The starting design is an antibody Fv that sits against a largely loop-built face of CD209 antigen-like protein D from Saccostrea cucullata. All structures and outcomes described here are predictions from a structural model, plausible but untested by experiment.

Target: MIFIHAGEGWMFYGNHYYLNIRSNATWHNAKLACENIGAHLVTIETEEENTWLTETFVPVWDHAECSSWWHCCSHWIGANDIEQEGRFVWTENNNNVTSYSNWYPGEPDDNSGQHCVDLCRHGFWEDASCNKITSYICEMD

Starting design: VH: QITLKESGPTLVKPTQTLTLTCTVSGFSLTLYPVNWIRQPPGKALEWLGVILLVGETAYNAAFMSRLTITKDNSKNQVVLTMNNMDPVDTATYYCARLEKKKDSPWFDYWGQGTLVTVSS VL: DIQMTQSPSSLSASVGDRVTITCKASQDIEDKLAWYQQKPGKAPKLLIYDASTRATGVPDRFSGSGYGTDFTFTISSLQPEDIATYFCQQYEYDPLTFGQGTKLEIK

Here is the predicted structure of the unmutated complex.
């Protein structure tokens, strides 16, 4: 197990470092903010990783940002279909979102102008307008 | 094929602790939160609490001092413990699954319920 | 806590009738209201969410409307299998709260 010594909220899991950024941003600004610190918006490839991220960063106790236990409490992740509608890719590497996903039923909605993906409470994903302002998760390899 | 089933005692004496088990089938407790809801005879349903995917709980403030919800994902079980039972706690107790939709605290599948009578 | 007041408490109607049940919230809950059907001896079944959206598989004769504090549930043409208790639930505020229910019978 490798521990980060930066101490400012970086968490180690599965040979990667993750940081939850509580500064509300559009998806594009979140992407740039992660890149500016040598990271990228998180890539989620397994149920175990999705569960750990949800447990670690999307909890109810952040009351200022979530008013009730059932609210989504959105956090941007790297999945998007910006370049080609209906073709979701990870911004880190442009690989297709194929082996694992955890969409809400009825998501994604390819015709809504919603090209960016966020992680909600309970671990579900939704597509949303990239201009929505919310928290985000960075990953460093 | 999705089912929830409540089990436990049907008669409890005042001051005793009630323990009920909800056994689920057809879905994973890692993917869906489960709630406890009760209905006293002739009265409205009362939401008691929920256990979330990561084991975090939220309780109705009216009951939170007496109430504990736990789960075992591998056994498909959610357990309600309610201390210091009183005759006013006589009710049918249900477990219910939260629907898998954003911001959607309504219940798509319910157990059939179990009547718990609190009497000396 | 948000009080949900349902009326009437019981109702008797004939097959083919239009049936209306109301639910009033003690505070503005926007459209955060669901309607359930509970047939005798059965678990509750979700019919309507977000005040007016039918759940999957729910017949068109069931509908809901309202916003804010006053909500209406309607069965456009009552069928024999609609004998049940109907109740509302709000989900704008914690804790989740329910109406007392309306028992519907066929005469």
């Amino acid at each position: 197990m490798i521990f980060i010594h930066a101490g400012e909220g970086w968490m180690f899991y599965g040979n990667h470092y993750y940081l939850n950024i509580r500064s509300n941003a559009t998806w594009h600004n979140a992407k740039l903010a992660c890149e500016n610190i040598g990271a990228h918006l998180v890539t989620i490839e397994t149920e175990e990783e999705n569960t750990w991220l949800t447990e670690t960063f999307v909890p109810v106790w952040d009351h200022a940002e979530c008013s009730s236990w059932w609210h989504c409490c959105s956090h941007w992740i790297g999945a998007n279909d910006i370049e080609q509608e209906g073709r979701f890719v990870w911004t880190e590497n442009n690989n297709n979102v194929t082996s694992y996903s955890n969409w809400y039923p009825g998501e994604p909605d390819d015709n809504s102008g919603q090209h960016c993906v966020d992680l909600c409470r309970h671990g579900f994903w939704e597509d949303a307008s990239c201009n929505k302002i919310t928290s985000y998760i960075c990953e460093m390899d | 094929q999705i089912t929830l089933k409540e089990s436990g005692p049907t008669l409890v004496k005042p001051t005793q602790t009630l323990t009920l088990t909800c056994t689920v089938s057809g879905f994973s407790l890692t993917l869906y939160p489960v709630n406890w809801i009760r209905q006293p005879p002739g009265k409205a349903l009362e939401w008691l609490g929920v256990i979330l995917l990561v084991g975090e709980t939220a309780y109705n403030a009216a009951f939170m001092s007496r109430l504990t919800i736990t789960k075992d994902n591998s056994k498909n079980q959610v357990v309600l413990t309610m201390n210091n039972m009183d005759p006013v706690d006589t009710a049918t107790y249900y477990c219910a699954r939260l629907e898998k939709k954003k911001d959607s605290p309504w219940f798509d599948y319910w157990g059939q319920g179990t009547l718990v009578t609190v009497s000396s | 806590d948000i009080q949900m007041t349902q009326s009437p408490s019981s109702l008797s109607a004939s097959v083919g009738d239009r049936v209306t049940i109301t639910c009033k919230a003690s505070q503005d809950i926007e459209d955060k209201l669901a309607w359930y059907q509970q047939k005798p001896g059965k678990a509750p079944k979700l019919l309507i969410y977000d005040a007016s959206t039918r759940a999957t598989g729910v017949p068109d004769r069931f509908s809901g409307s309202g916003y804010g504090t006053d909500f209406t549930f309607t069965i456009s043409s009552l069928q024999p299998e609609d004998i049940a208790t109907y109740f509302c639930q709000q989900y704008e505020y914690d804790p989740l709260t329910f109406g007392q229910g309306t028992k519907l019978e066929i005469k």

Numbering runs sequentially along each chain and follows no antibody scheme. Target Trp69 lies against heavy-chain Trp47, Val50, Leu52, Ala58 and Leu98 and light-chain Leu96. Its neighbour Trp70 meets heavy-chain Pro105 and light-chain Asp94 and Leu96. In CDR-H3, heavy-chain Lys102 forms a salt bridge with target Glu126.

## Design 1

Due to heavy-chain Glu56→Phe/Pro105→Met, the predicted interaction is undermined. Glu56, in CDR-H2, originally rests on target Val60, and Pro105, in CDR-H3, on target Trp70. The variant cannot be placed reliably. Either larger side chain may fit poorly, but their effects cannot be separated. The starting design remains the current lead.

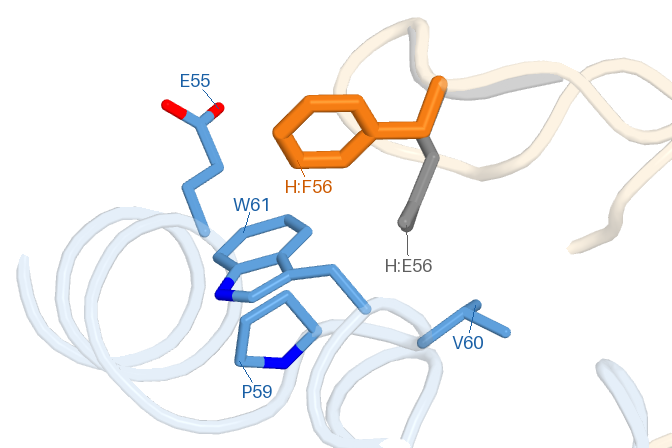
Heavy-chain Glu56→Phe is laid onto the earlier pose near target Val60 and Trp61, with the old side chain gray, the new one orange and target residues blue. These views use one predicted model apiece and draw its polar contacts as dashes; the text follows the consensus of the predictions, so the two can differ.

## Design 2

Against the current lead, heavy-chain Ala58→Asp/Leu98→Gly likely loses on binding. Both original residues, in CDR-H2 and CDR-H3 respectively, touch target Trp69. No dependable pose emerges, but adding a charge and removing a leucine side chain plausibly spoils the ring's nonpolar surroundings.

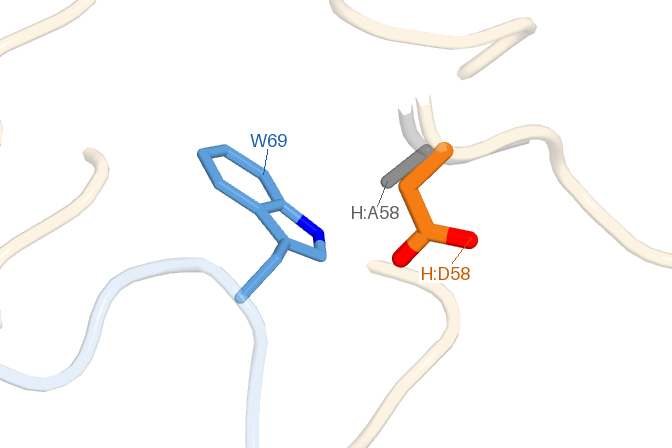
Heavy-chain Ala58→Asp is laid onto the earlier pose beside target Trp69.

## Design 3

Carrying heavy-chain Val50→Tyr/Lys102→His, the binder is expected to attach less firmly. In the current lead, Val50 of CDR-H2 touches target Trp69, while Lys102 meets target Tyr104 and Glu126. The new arrangement is uncertain. Tyrosine may crowd the tryptophan, and histidine, shorter than lysine and mostly neutral, is a poor salt-bridge partner.

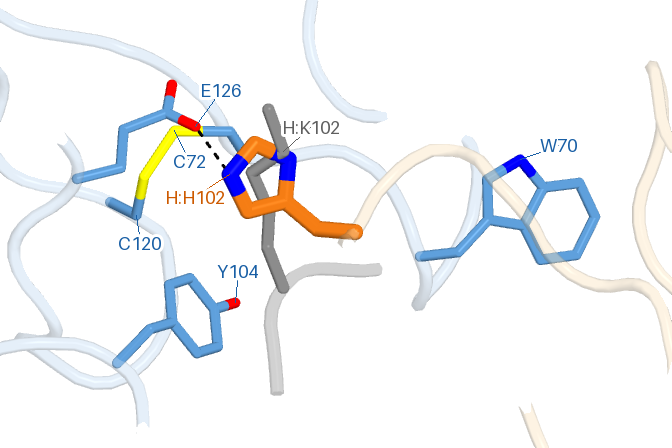
Heavy-chain Lys102→His is shown with target Trp70, Tyr104 and Glu126.

## Design 4

Consider heavy-chain Pro105→Val/light-chain Tyr93→Lys. Relative to the current lead, predicted affinity is raised. Valine keeps proline's contact with target Trp70. In CDR-L3, Tyr93 only grazes that ring, and lysine likewise just brushes it and target Ser68.

The pose also shifts. Heavy-chain Asp103 and light-chain Tyr91 gain backbone hydrogen bonds to target Trp70, and heavy-chain Val54 replaces Leu53 against target His122. Heavy-chain Glu56 and Lys100 lose contact with target Val60 and Pro105, respectively. The benefit may come from this reseating, though neither mutation can be credited alone. Both are carried forward.

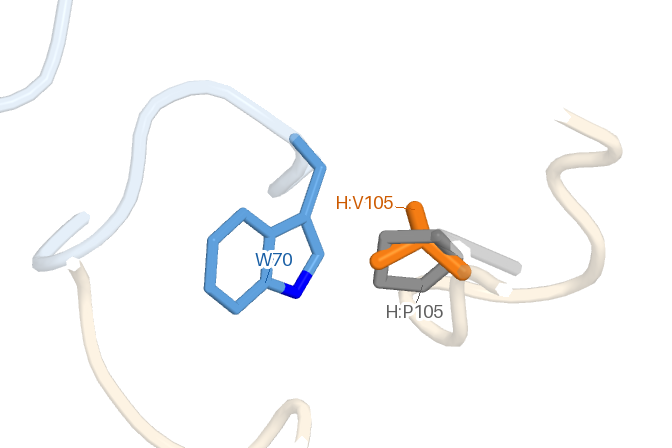
Heavy-chain Pro105→Val is shown beside target Trp70, with the old binder laid onto the new pose.

## Design 5

Owing to heavy-chain Leu53→Val/light-chain Asp94→Lys, the modelled complex weakens greatly. In the current lead, Leu53 of CDR-H2 covers target Pro105 and Phe124. Asp94, in CDR-L3, hydrogen-bonds to target Ser68 and Trp69 and touches Trp70. The variant has no trustworthy pose; valine may fall short of its hydrophobic patch, or the long, positive lysine may suit the tryptophan loop poorly.

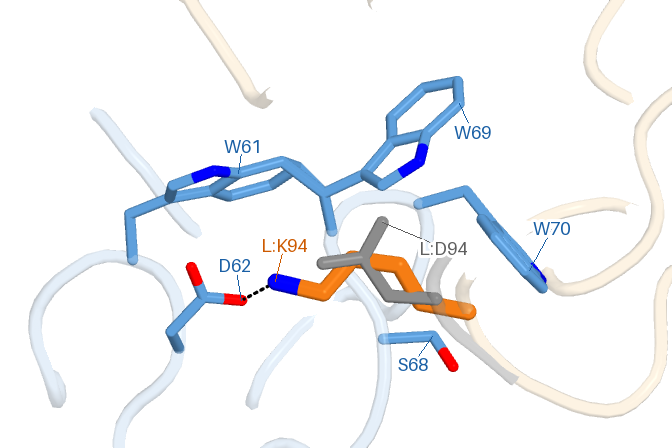
Light-chain Asp94→Lys is shown with target Ser68, Trp69 and Trp70.

## Design 6

Due to heavy-chain Val50→Phe/light-chain Asp94→Val, the predicted interaction is severely undermined. Both positions border target Trp69, and the new contacts cannot be assigned. Valine has no side-chain hydrogen-bonding group, while phenylalanine may overfill position 50. Crowding would also fit design 3, although neither design isolates the aromatic substitution.

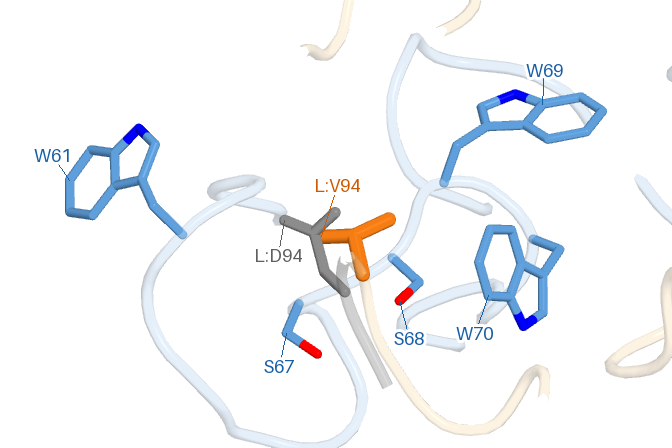
Light-chain Asp94→Val is shown with target Ser68, Trp69 and Trp70.

## Design 7

Against the current lead, light-chain Tyr91→Phe/Asp94→Pro likely wins on binding. Phe91, in CDR-L3, keeps the backbone hydrogen bond to target Trp70, which needs no tyrosine hydroxyl. Pro94 gives up aspartate's hydrogen bonds but nestles against target Ser68, Trp69 and Trp70, so those bonds appear dispensable.

Elsewhere, heavy-chain Leu53 reaches target Tyr104, and heavy-chain Lys100 and Lys102 gain salt bridges to target Glu126 and Asp109, respectively. These distant gains may contribute. Both mutations are kept.

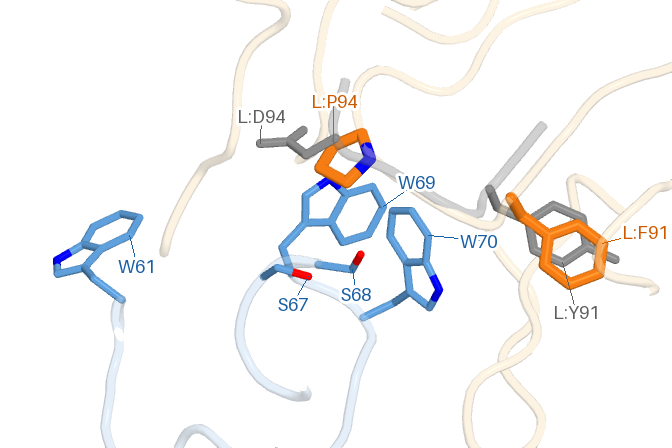
Light-chain Tyr91→Phe/Asp94→Pro is shown with target Ser68, Trp69 and Trp70.

## Design 8

Carrying heavy-chain Thr30→Met/Val105→Ile, the binder is expected to attach with about equal firmness. Position 30, in CDR-H1, only skims target Pro105 with either side chain. Isoleucine touches target Trp69 as well as Trp70, but light-chain Leu96 loses its Trp69 contact, and heavy-chain Asp103 its hydrogen bond to the target Cys72 backbone. Gains and losses may cancel, and the current lead stays.

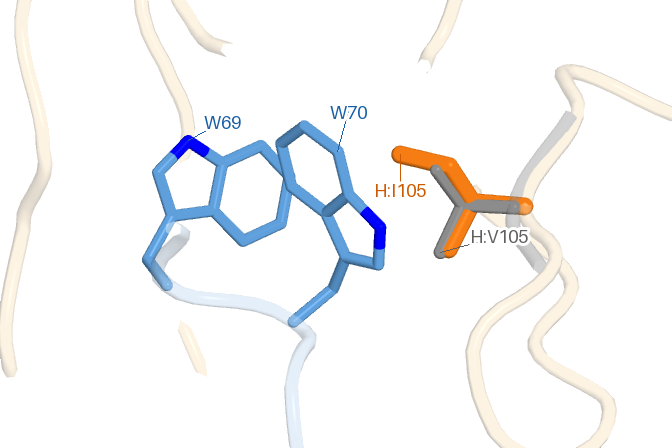
Heavy-chain Val105→Ile is shown with target Trp69 and Trp70.

## Design 9

Consider heavy-chain Leu53→Ile/Lys100→Glu. Relative to the current lead, computed affinity is sharply lowered. Before mutation, Leu53 lies on target Tyr104, Pro105 and Phe124, while Lys100 of CDR-H3 touches target Trp70 and Tyr104 and pairs with Glu126. The variant's pose is unresolved. Charge reversal probably turns that attraction into repulsion, and isoleucine's different branching may also disturb packing.

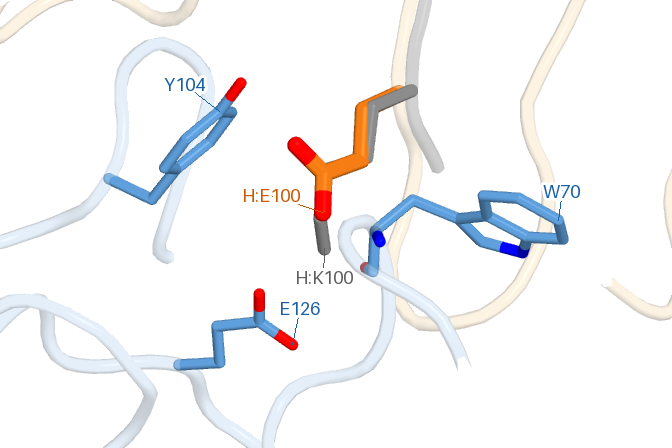
Heavy-chain Lys100→Glu is laid onto the earlier pose near target Trp70, Tyr104 and Glu126.

## Design 10

Owing to heavy-chain Asn35→Trp/Lys102→Tyr, the modelled complex weakens greatly. In the current lead, Lys102 forms salt bridges with target Glu107, Asp109 and Asp127, which neutral tyrosine cannot reproduce. Asn35, in CDR-H1, scarcely reaches target Trp69, and there may be no room for a tryptophan. Without a reliable pose, either explanation is possible.

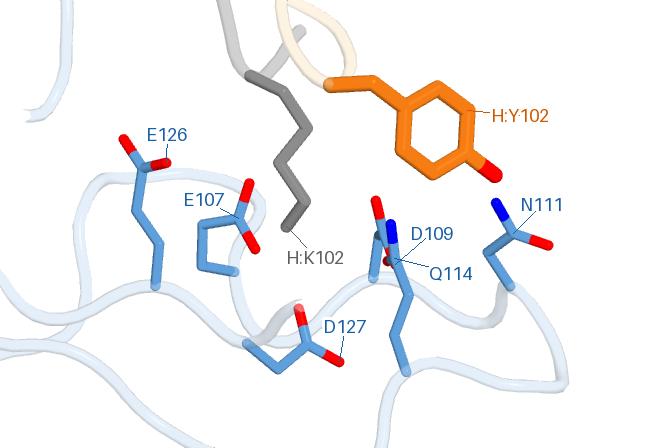
Heavy-chain Lys102→Tyr is laid onto the earlier pose near target Glu107, Asp109 and Asp127.

## Design 11

With heavy-chain Val54→Ala/light-chain Pro94→Glu, the predicted interaction is essentially undisturbed. Val54, in CDR-H2, rests on target His122 and Phe124, whereas alanine makes no consistent contact. Glu94 preserves proline's packing and adds a backbone hydrogen bond to target Ser68, while light-chain Glu92 loses its own. Target His122 gains contact with heavy-chain Leu52 but loses a hydrogen bond to heavy-chain Glu56. The exchanges seem to balance, and neither mutation is kept.

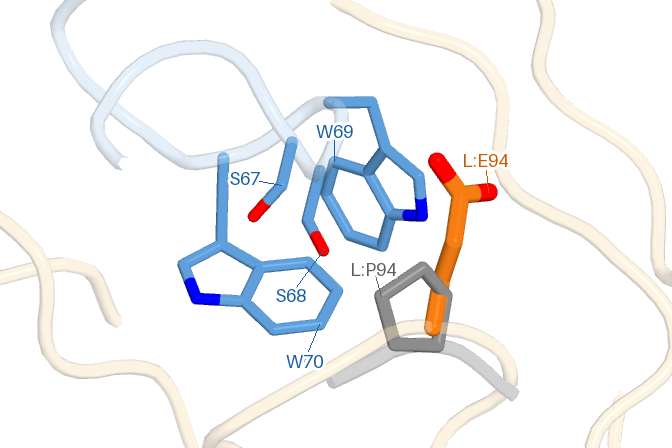
Light-chain Pro94→Glu is shown with target Ser68, Trp69 and Trp70.

## Design 12

Against the current lead, heavy-chain Lys102→Gly/light-chain Glu92→Lys likely loses on binding by a wide margin. No convincing pose is found. Glycine removes the charge that engages the three target carboxylates and may loosen CDR-H3. Glu92, in CDR-L3, makes a backbone hydrogen bond to target Ser68 that lysine could in principle keep, so its share in the loss is unclear.

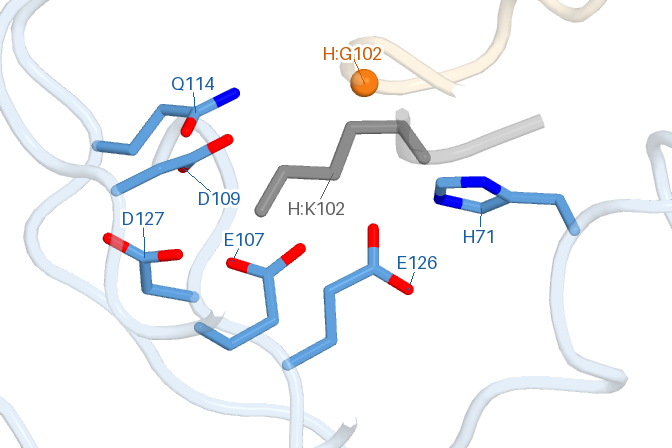
Heavy-chain Lys102→Gly is shown with target Glu107, Asp109 and Asp127.

## Design 13

Carrying heavy-chain Lys102→Tyr/Asp103→Val, the binder is expected to attach far less firmly. The lysine's charge is again removed, along with an adjacent aspartate that touches target His71 and hydrogen-bonds to Trp70 and the Cys72 backbone. The new contacts are unknown, but CDR-H3 plausibly loses two polar anchors at once.

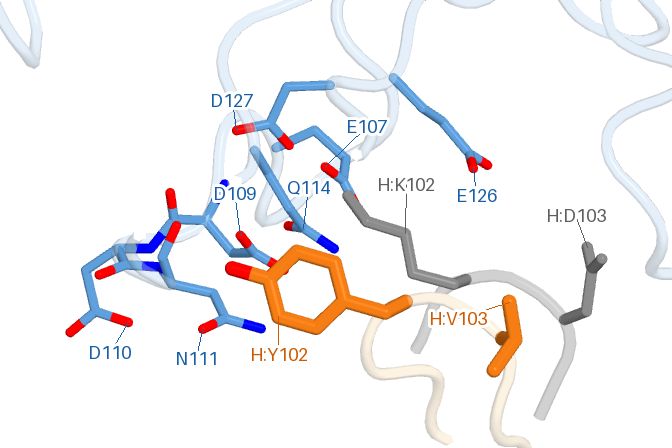
Heavy-chain Lys102→Tyr/Asp103→Val is laid onto the earlier pose near target Glu107, Asp109, Glu126 and Asp127.

## Design 14

Consider heavy-chain Ala58→Pro/light-chain Pro94→Asp. Relative to the current lead, predicted affinity is raised. Pro58 keeps alanine's nonpolar contact with target Trp69 and may stiffen CDR-H2. Asp94 retains the packing against target Ser68, Trp69 and Trp70 and restores hydrogen bonds to the first two, although light-chain Glu92 loses its bond to Ser68. Either mutation could supply the gain, and both are kept.

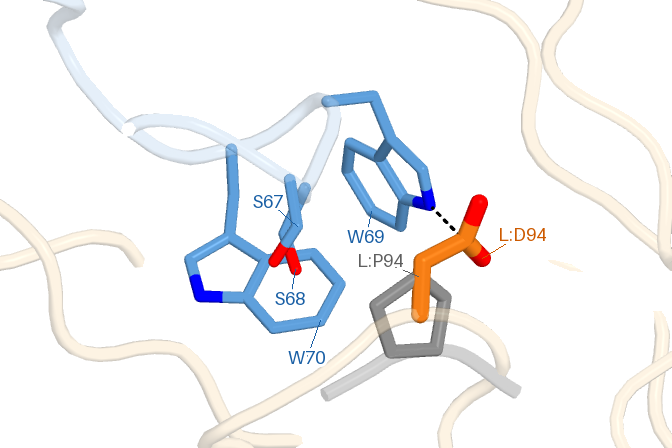
Light-chain Pro94→Asp is shown with target Ser68, Trp69 and Trp70.

## What the target favors

Design 14 is the best overall: VH: QITLKESGPTLVKPTQTLTLTCTVSGFSLTLYPVNWIRQPPGKALEWLGVILLVGETPYNAAFMSRLTITKDNSKNQVVLTMNNMDPVDTATYYCARLEKKKDSVWFDYWGQGTLVTVSS VL: DIQMTQSPSSLSASVGDRVTITCKASQDIEDKLAWYQQKPGKAPKLLIYDASTRATGVPDRFSGSGYGTDFTFTISSLQPEDIATYFCQQFEKDPLTFGQGTKLEIK

It differs from the start by heavy-chain Ala58→Pro/Pro105→Val and light-chain Tyr91→Phe/Tyr93→Lys. It is predicted to bind far better, with moderate confidence in the modelled interface.

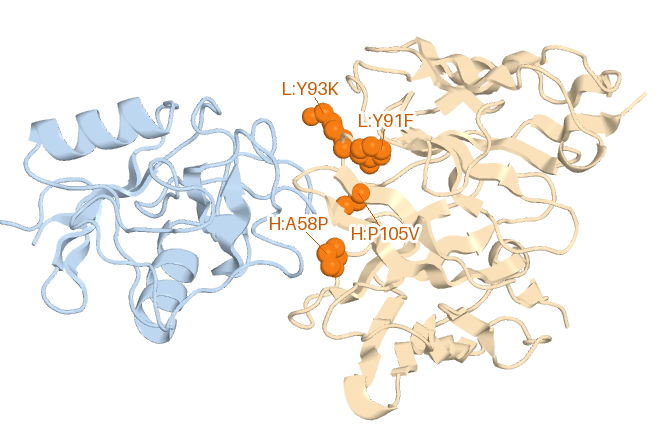
The final complex shows the target in pale blue and the binder in pale orange, with side chains that differ from the start as orange spheres.

Because mutations come in pairs, preferences at single positions are inferences. The predictions favor a close-fitting nonpolar cradle for target Trp69 and Trp70: heavy-chain Trp47, Val50, Leu52, Pro58, Leu98 and valine or isoleucine at 105, with light-chain Leu96. Heavy-chain Asp103 and light-chain Phe91 and Asp94 add hydrogen bonds to this loop, although position 94 also accommodates proline or glutamate. Heavy-chain Leu53 covers the patch at target Tyr104, Pro105 and Phe124.

They also favor long, positive side chains facing the target's acids, with heavy-chain Lys100 at target Glu126 and heavy-chain Lys102 among target Glu107, Asp109 and Asp127. Every design that replaces either lysine fares worse. The predictions likewise caution against aromatic bulk at heavy-chain position 50, and against adding charge or removing packing in the heavy-chain pocket around target Trp69.